Designing a nanobody against an F5/8 type C domain

The site on this F5/8 type C domain-containing protein from Plasmodiophoridae posed a problem of mixed chemistry. It was built mostly from loops, with acidic, basic and amide side chains alongside glycines and aromatic rings. A binder had to cover the nonpolar surface while offering partners to any polar groups it shielded from water. All the structures and binding outcomes described here were computed, and none was measured.

Target sequence: MQSALSAVVRVQVSSVLNRDTASYGKQHLVDRNDQTCWNSDQGLPQSITVTMSRPVDICGVRIVFQGGFVGSRLQAWVKSCGSDTFALEKEFDAEDRNGPQDFLFDVASVERIKIVFTQSSDFFGRITIYHLDILTSTPPTEPA

Starting nanobody (VHH): EVQLVESGGGLVQAGGSLRLSCVASGISLKGKRTAWYRQPPGNERDWVATIEGSYIKYADSVKGRFTVSRDNAKNTLYLQMNSLEPEDTATYYCWDHSKKIWGQGTLVTVSS

Computed backbone of the complex, before any changes:
Amino acid sequence: MQSALSAVVRVQVSSVLNRDTASYGKQHLVDRNDQTCWNSDQGLPQSITVTMSRPVDICGVRIVFQGGFVGSRLQAWVKSCGSDTFALEKEFDAEDRNGPQDFLFDVASVERIKIVFTQSSDFFGRITIYHLDILTSTPPTEPA
Amino acid sequence: EVQLVESGGGLVQAGGSLRLSCVASGISLKGKRTAWYRQPPGNERDWVATIEGSYIKYADSVKGRFTVSRDNAKNTLYLQMNSLEPEDTATYYCWDHSKKIWGQGTLVTVSS
């Protein structure tokens, strides 16, 4: 499995803790800096939406949470080429720990992915993520 | 300058206890999301426990054996480790969420 982050053109999030986008904003999900993070505000559900520059065959997502602030129940929704709507692909349980966790599903020609967190290991429903990666079995070859 | 300085590590036999300290300077720990992590030899850093105000959370592997506390007057975070096992051998780090800063670490070795 390989990263499809080079094909990501936009990341959107449901909320940012105290609206402090400099410290906790969506850009930290994909900046490959393990010292920076997205941190949601309290409450559930929380979500991340990723938009691809072109359709990509997806085999999953990789998420690096902060322990104690894990999106412990999550749904992967995809919008494939030719579809007007997101479709639920799979639901997962996540472990309350740091370090990478892979959430595997196979969908061809994906234009957008929405990850919806419906539970958190934090009592207040906060989620903290250091890194999000999009997994593909075929590396995306991006023309210049 | 914000600094976190861990201490209290050492060699202890299995079943023993140690108390680690993390002294903060340049930031007040009161009310802050602060955590203990550990890095076993040759492995990645693992989350151990988090404290934020009176809210405390533990990793499953340490529940019932480890206790986090904070002394606001000394600006110090503590990790009381009881019933230590060889698997607890690691360098222990203090982490502050708001400043994104680690301490230097303190080594704990648990012999069988």

Residues are numbered sequentially along each chain, not by an antibody scheme. Each step made one mutation in the parent, the best design up to that point.

Step 1. The predicted effect of E52Y was a large loss of target engagement relative to the parent. Glu52, in the binder's CDR2, had formed a salt bridge with target Arg126. Tyrosine replaced that carboxylate with a bulky neutral ring, and the variant could not be placed reliably on the target. The lost charge pair was the most plausible cause.

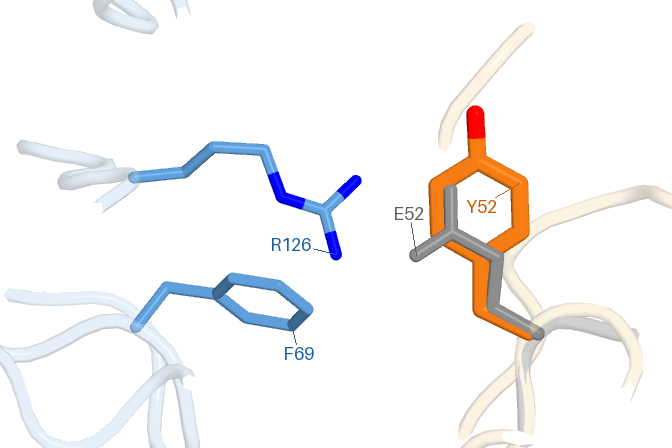
E52Y overlaid on the parent's pose near target Phe69 and Arg126, with the old side chain gray, the new one orange and target residues blue. Each close-up shows one of several predicted models, with close polar atoms joined by dashes; the text counts only contacts that most of the models share.

Step 2. After S98K, the binder was predicted to bind more tightly. Ser98 in CDR3 had only grazed target Tyr24, whereas the longer lysine reached target Asp20 and formed a salt bridge. A nearly idle position had acquired a charged partner at little apparent cost. Lys98 was carried forward in the new parent.

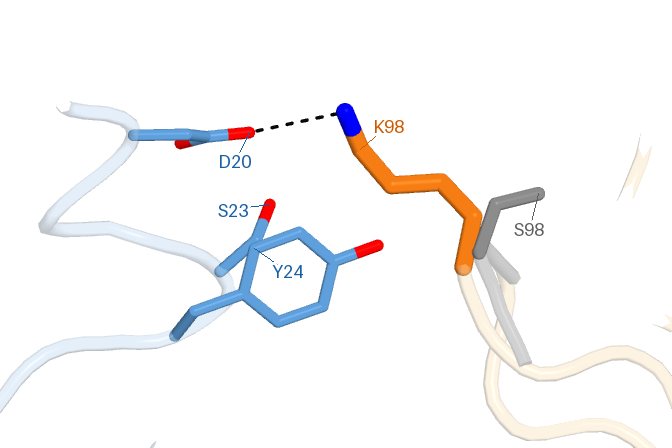
S98K with target Asp20, Ser23 and Tyr24.

Step 3. On this prediction, R33K would make binding far weaker. Arg33 in CDR1 had hydrogen-bonded to target Asn39, Gln66 and Thr128 and rested against Phe69, despite the nearby positive charge of target Arg126. The lysine variant had no dependable pose. Lysine kept the charge, but its single amine probably could not serve the several partners reached by arginine's broad, flat guanidinium group.

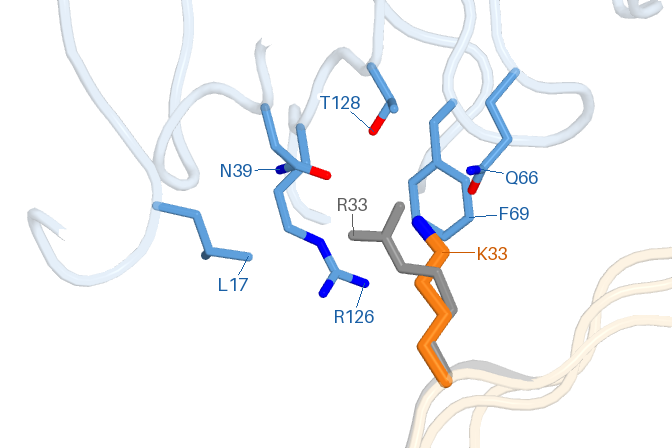
R33K overlaid on the parent's pose among target Asn39, Gln66, Phe69, Arg126 and Thr128.

Step 4. E52K sharply reduced computed engagement relative to the parent. It reversed the charge of the CDR2 residue paired with target Arg126, and no convincing complex emerged. An attraction had presumably become a repulsion, although the tyrosine result suggested that losing the attraction could be damaging enough.

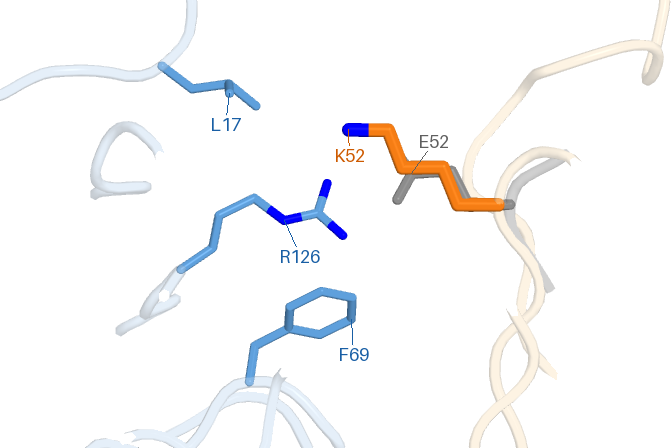
E52K overlaid on the parent's pose near target Leu17, Phe69 and Arg126.

Step 5. After T50L, the binder was expected to bind much more loosely. Thr50 in CDR2 had lain against target Phe69, and with leucine the binding geometry became uncertain. Leucine ordinarily suits an aromatic neighbour, so the trouble may have been its greater size or different branching, though the contacts did not settle this.

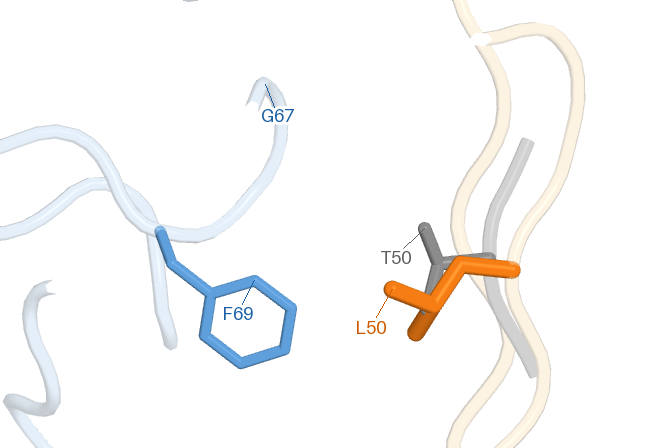
T50L with target Gly67 and Phe69.

Step 6. As modelled, E52L would weaken binding greatly. Leucine was roughly the size of the CDR2 glutamate but offered target Arg126 neither charge nor hydrogen bonds, and the variant found no well-defined position. This pointed to chemistry, more than volume, as the requirement at binder position 52.

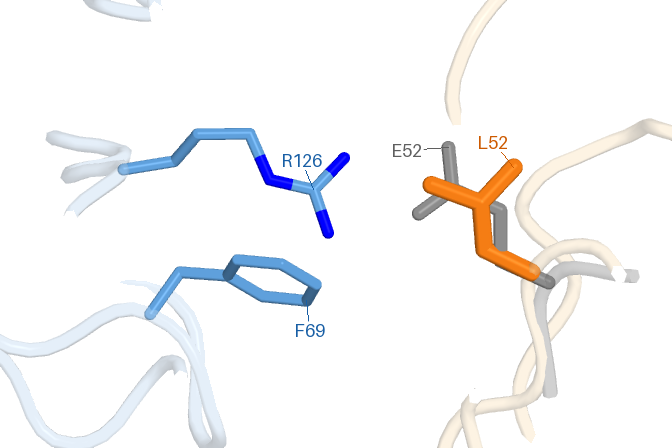
E52L overlaid on the parent's pose beside target Phe69 and Arg126.

Step 7. K57Y improved predicted engagement relative to the parent. Lys57 in CDR2 had made a salt bridge with target Asp96 and a hydrogen bond to the backbone of Ser121. Tyrosine instead packed against target Gly68, Phe69 and Asp122, and hydrogen-bonded to Asp122 and the backbone of Phe123. Its neighbours adjusted: binder Thr50 lost contact with target Phe69, while binder Tyr55 gave up its hydrogen bond to target Asp122 and gained packing against Phe124. A ring that covered two target loops and carried a polar tip apparently outweighed these losses. Tyr57 joined Lys98 in the new parent.

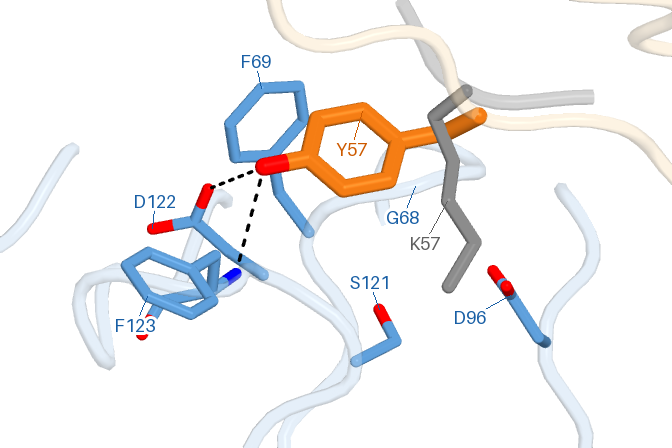
K57Y with target Gly68, Phe69, Asp96, Ser121, Asp122 and Phe123.

Step 8. After Y57S, the modelled binder held the target far more loosely. Serine merely brushed target Gly68, and the CDR2 tyrosine's packing and hydrogen bonds were gone. Binder Thr50 regained its contact with target Phe69, which did not compensate. A hydroxyl seemed of little use without the ring to carry it to its partners.

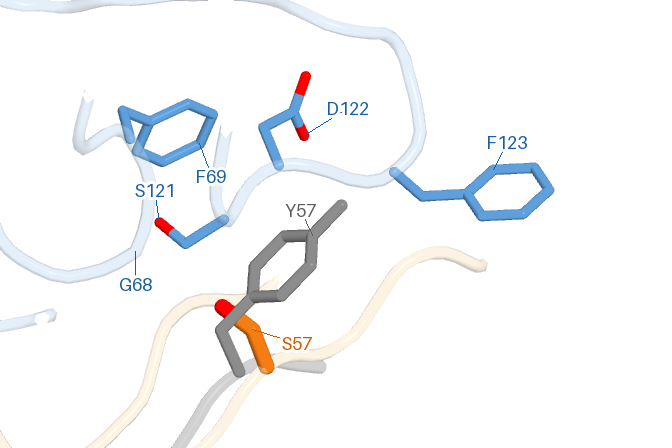
Y57S with target Gly68, Phe69, Ser121, Asp122 and Phe123.

Step 9. By this calculation, E52Q would make binding much weaker. Glutamine preserved the shape of the CDR2 glutamate and could still form hydrogen bonds, yet no trustworthy pose resulted. This was the cleanest evidence that the negative charge facing target Arg126 was what mattered.

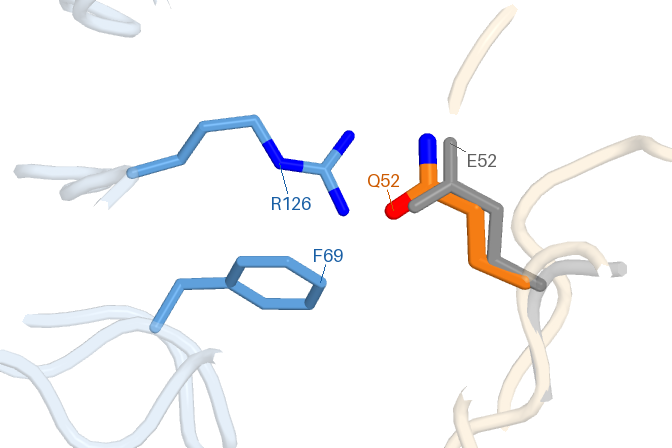
E52Q overlaid on the parent's pose near target Phe69 and Arg126.

Step 10. Y55M left predicted engagement comparable to the parent's. Tyr55 in CDR2 had leaned on target Phe123 and Phe124, and methionine did the same. A flexible nonpolar chain appeared to cover these rings about as well as an aromatic one. With no clear gain, the parent kept Tyr55.

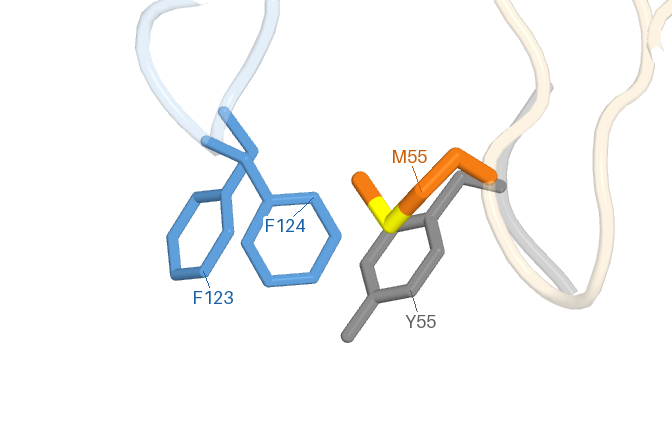
Y55M with target Phe123 and Phe124.

Step 11. After E52P, binding was predicted to be far looser. Proline could not form the salt bridge to target Arg126, and the complex was left poorly defined. It may also have strained the CDR2 backbone, but the missing charge, common to every replacement here, was a sufficient explanation.

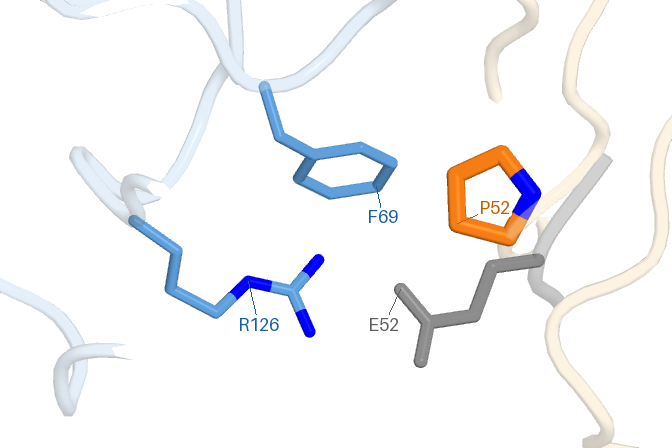
E52P overlaid on the parent's pose beside target Phe69 and Arg126.

Step 12. R33K, repeated in the parent that now carried Tyr57, would again make binding far weaker according to the prediction. Arginine had still been bonded to target Asn39, Gln66 and Thr128, and lysine once more gave no reliable placement. The added CDR2 contacts evidently could not stand in for this CDR1 network.

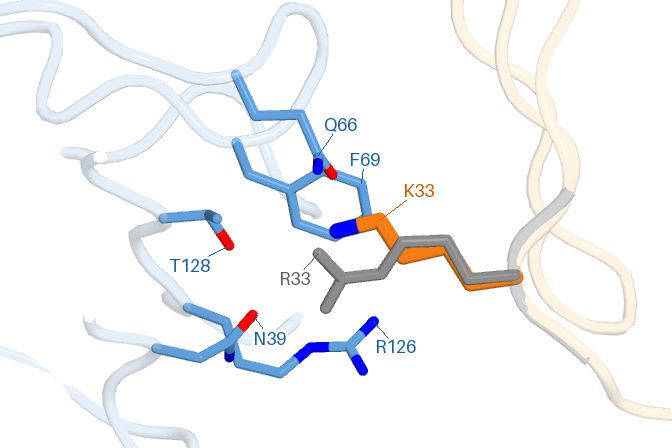
R33K overlaid on the parent's pose with target Asn39, Gln66, Phe69, Arg126 and Thr128.

Step 13. The computed effect of K100Q was a steep fall in engagement relative to the parent. Lys100 in CDR3 had rested against target Gln35, and the glutamine variant had no settled pose. That modest contact did not explain so large a loss. Lysine's charge or its influence on the loop's shape might have contributed.

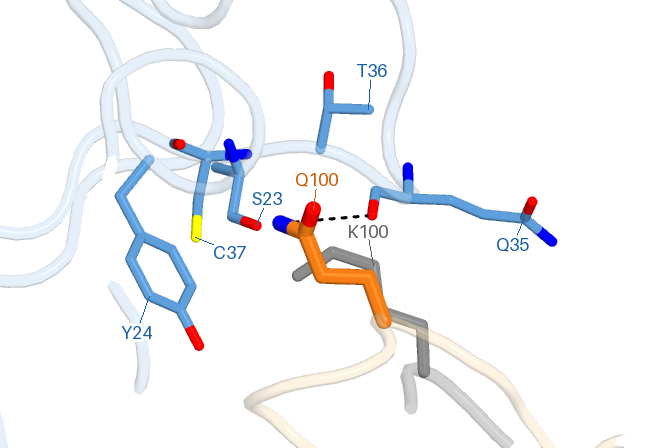
K100Q overlaid on the parent's pose near target Ser23, Tyr24, Gln35, Thr36 and Cys37.

Step 14. After R33I, the binder was expected to bind far less tightly. Isoleucine removed the CDR1 positive charge near target Arg126, but its side chain could not hydrogen-bond to target Asn39, Gln66 or Thr128, and no credible complex was found. Those bonds seemed worth much more than any relief from repulsion.

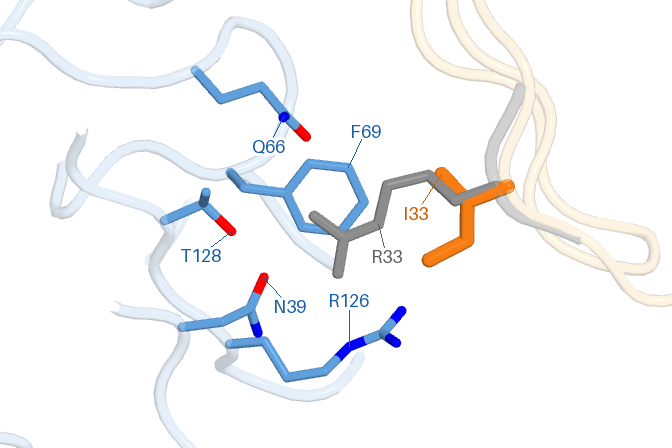
R33I overlaid on the parent's pose among target Asn39, Gln66, Phe69, Arg126 and Thr128.

Step 15. On this prediction, Y55F would make little difference to binding. Phenylalanine kept the CDR2 tyrosine's contacts with target Phe123 and Phe124, so the hydroxyl looked dispensable. Together with methionine, it suggested that this position mainly supplied nonpolar surface. The parent was unchanged.

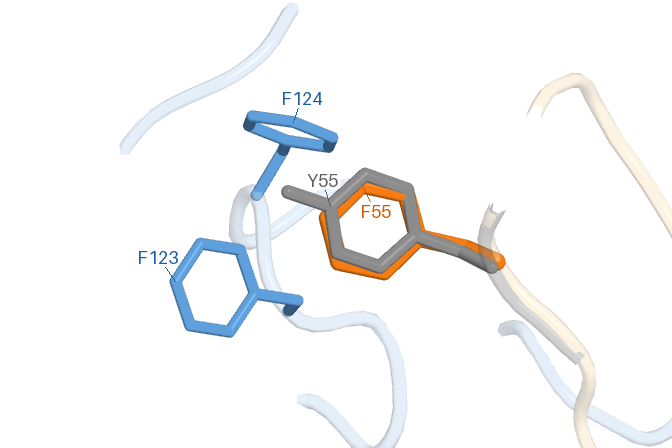
Y55F with target Phe123 and Phe124.

Step 16. Y57N greatly reduced modelled engagement relative to the parent. In place of the CDR2 tyrosine's close packing and hydrogen bonds, asparagine made only glancing contact with target Gly68, Asp96 and Ser121. Binder Thr50 again returned to target Phe69 without rescuing the design. Like serine, asparagine was probably too small to span the two loops.

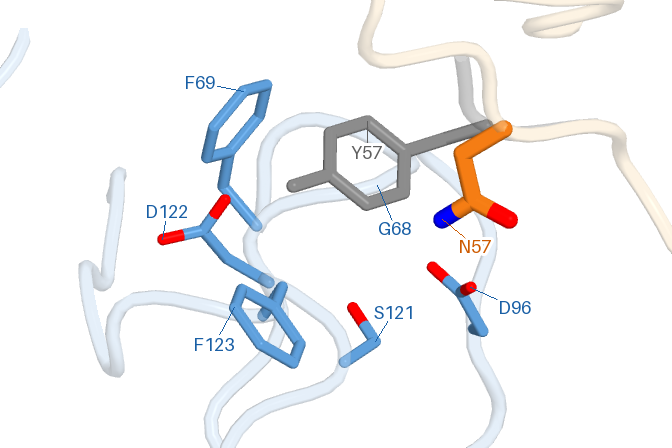
Y57N with target Gly68, Phe69, Asp96, Ser121, Asp122 and Phe123.

Step 17. After H97T, the predicted binding was much looser. His97 in CDR3 had packed against target Tyr24 while hydrogen-bonding to Asn39 and Gln66, target amides that binder Arg33 also engaged. The threonine variant could not be positioned with confidence. Its short, branched side chain presumably lacked both the reach and the flat face of the imidazole.

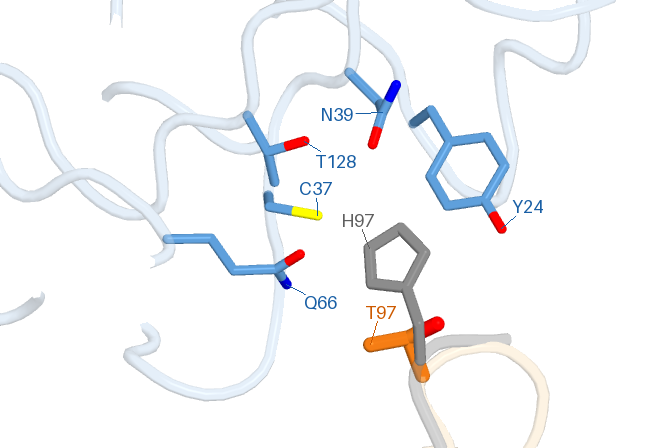
H97T overlaid on the parent's pose near target Tyr24, Cys37, Asn39, Gln66 and Thr128.

Step 18. As computed, Y55D would weaken binding severely. Tyr55 in CDR2 had covered target Phe123 and Phe124, and with aspartate no clear binding mode remained. A short carboxylate is costly to strip of water and offers such rings little to pack against, which would explain why it fared so differently from methionine and phenylalanine.

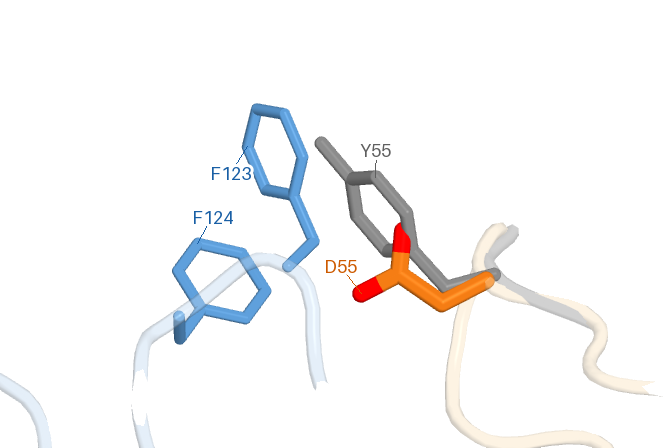
Y55D overlaid on the parent's pose beside target Phe123 and Phe124.

The best design carried S98K and K57Y and was predicted to bind far better than the starting nanobody. Its interface was modelled with confidence, and in it binder Lys98 hydrogen-bonded to target Ser23 as well as pairing with Asp20.

Final sequence: EVQLVESGGGLVQAGGSLRLSCVASGISLKGKRTAWYRQPPGNERDWVATIEGSYIYYADSVKGRFTVSRDNAKNTLYLQMNSLEPEDTATYYCWDHKKKIWGQGTLVTVSS

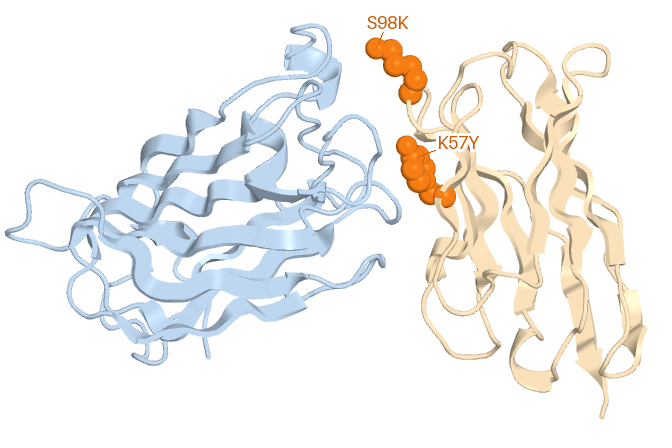
The whole final complex, with the target pale blue, the binder pale orange and the S98K and K57Y side chains as orange spheres.

The predictions favored a binder with a closely specified polar core. This meant arginine at 33 for target Asn39, Gln66 and Thr128, histidine at 97 for the same amides and target Tyr24, and a negatively charged glutamate at 52 for target Arg126. Binder Thr50 and Lys100 were also best retained, although each was tested with only one replacement and the reasons were unclear. In the binder's framework, Arg45 and Trp47 made backbone hydrogen bonds with target Asn98, and Trp47 also covered target Gly67, Gly68 and Asp96, but neither was varied.

Around that core, the predictions favored a long, positive lysine at 98 to reach target Asp20, and a tyrosine at 57 to bridge the target loops bearing Phe69 and Asp122. Binder position 55 needed a sizeable, largely nonpolar side chain against target Phe123 and Phe124, with tyrosine, phenylalanine and methionine about equal. The changes to avoid were removing the charge at 52, replacing Arg33 even with lysine, putting small polar residues in place of the rings at 57 or 97, and setting an acid against the target's phenylalanine pair.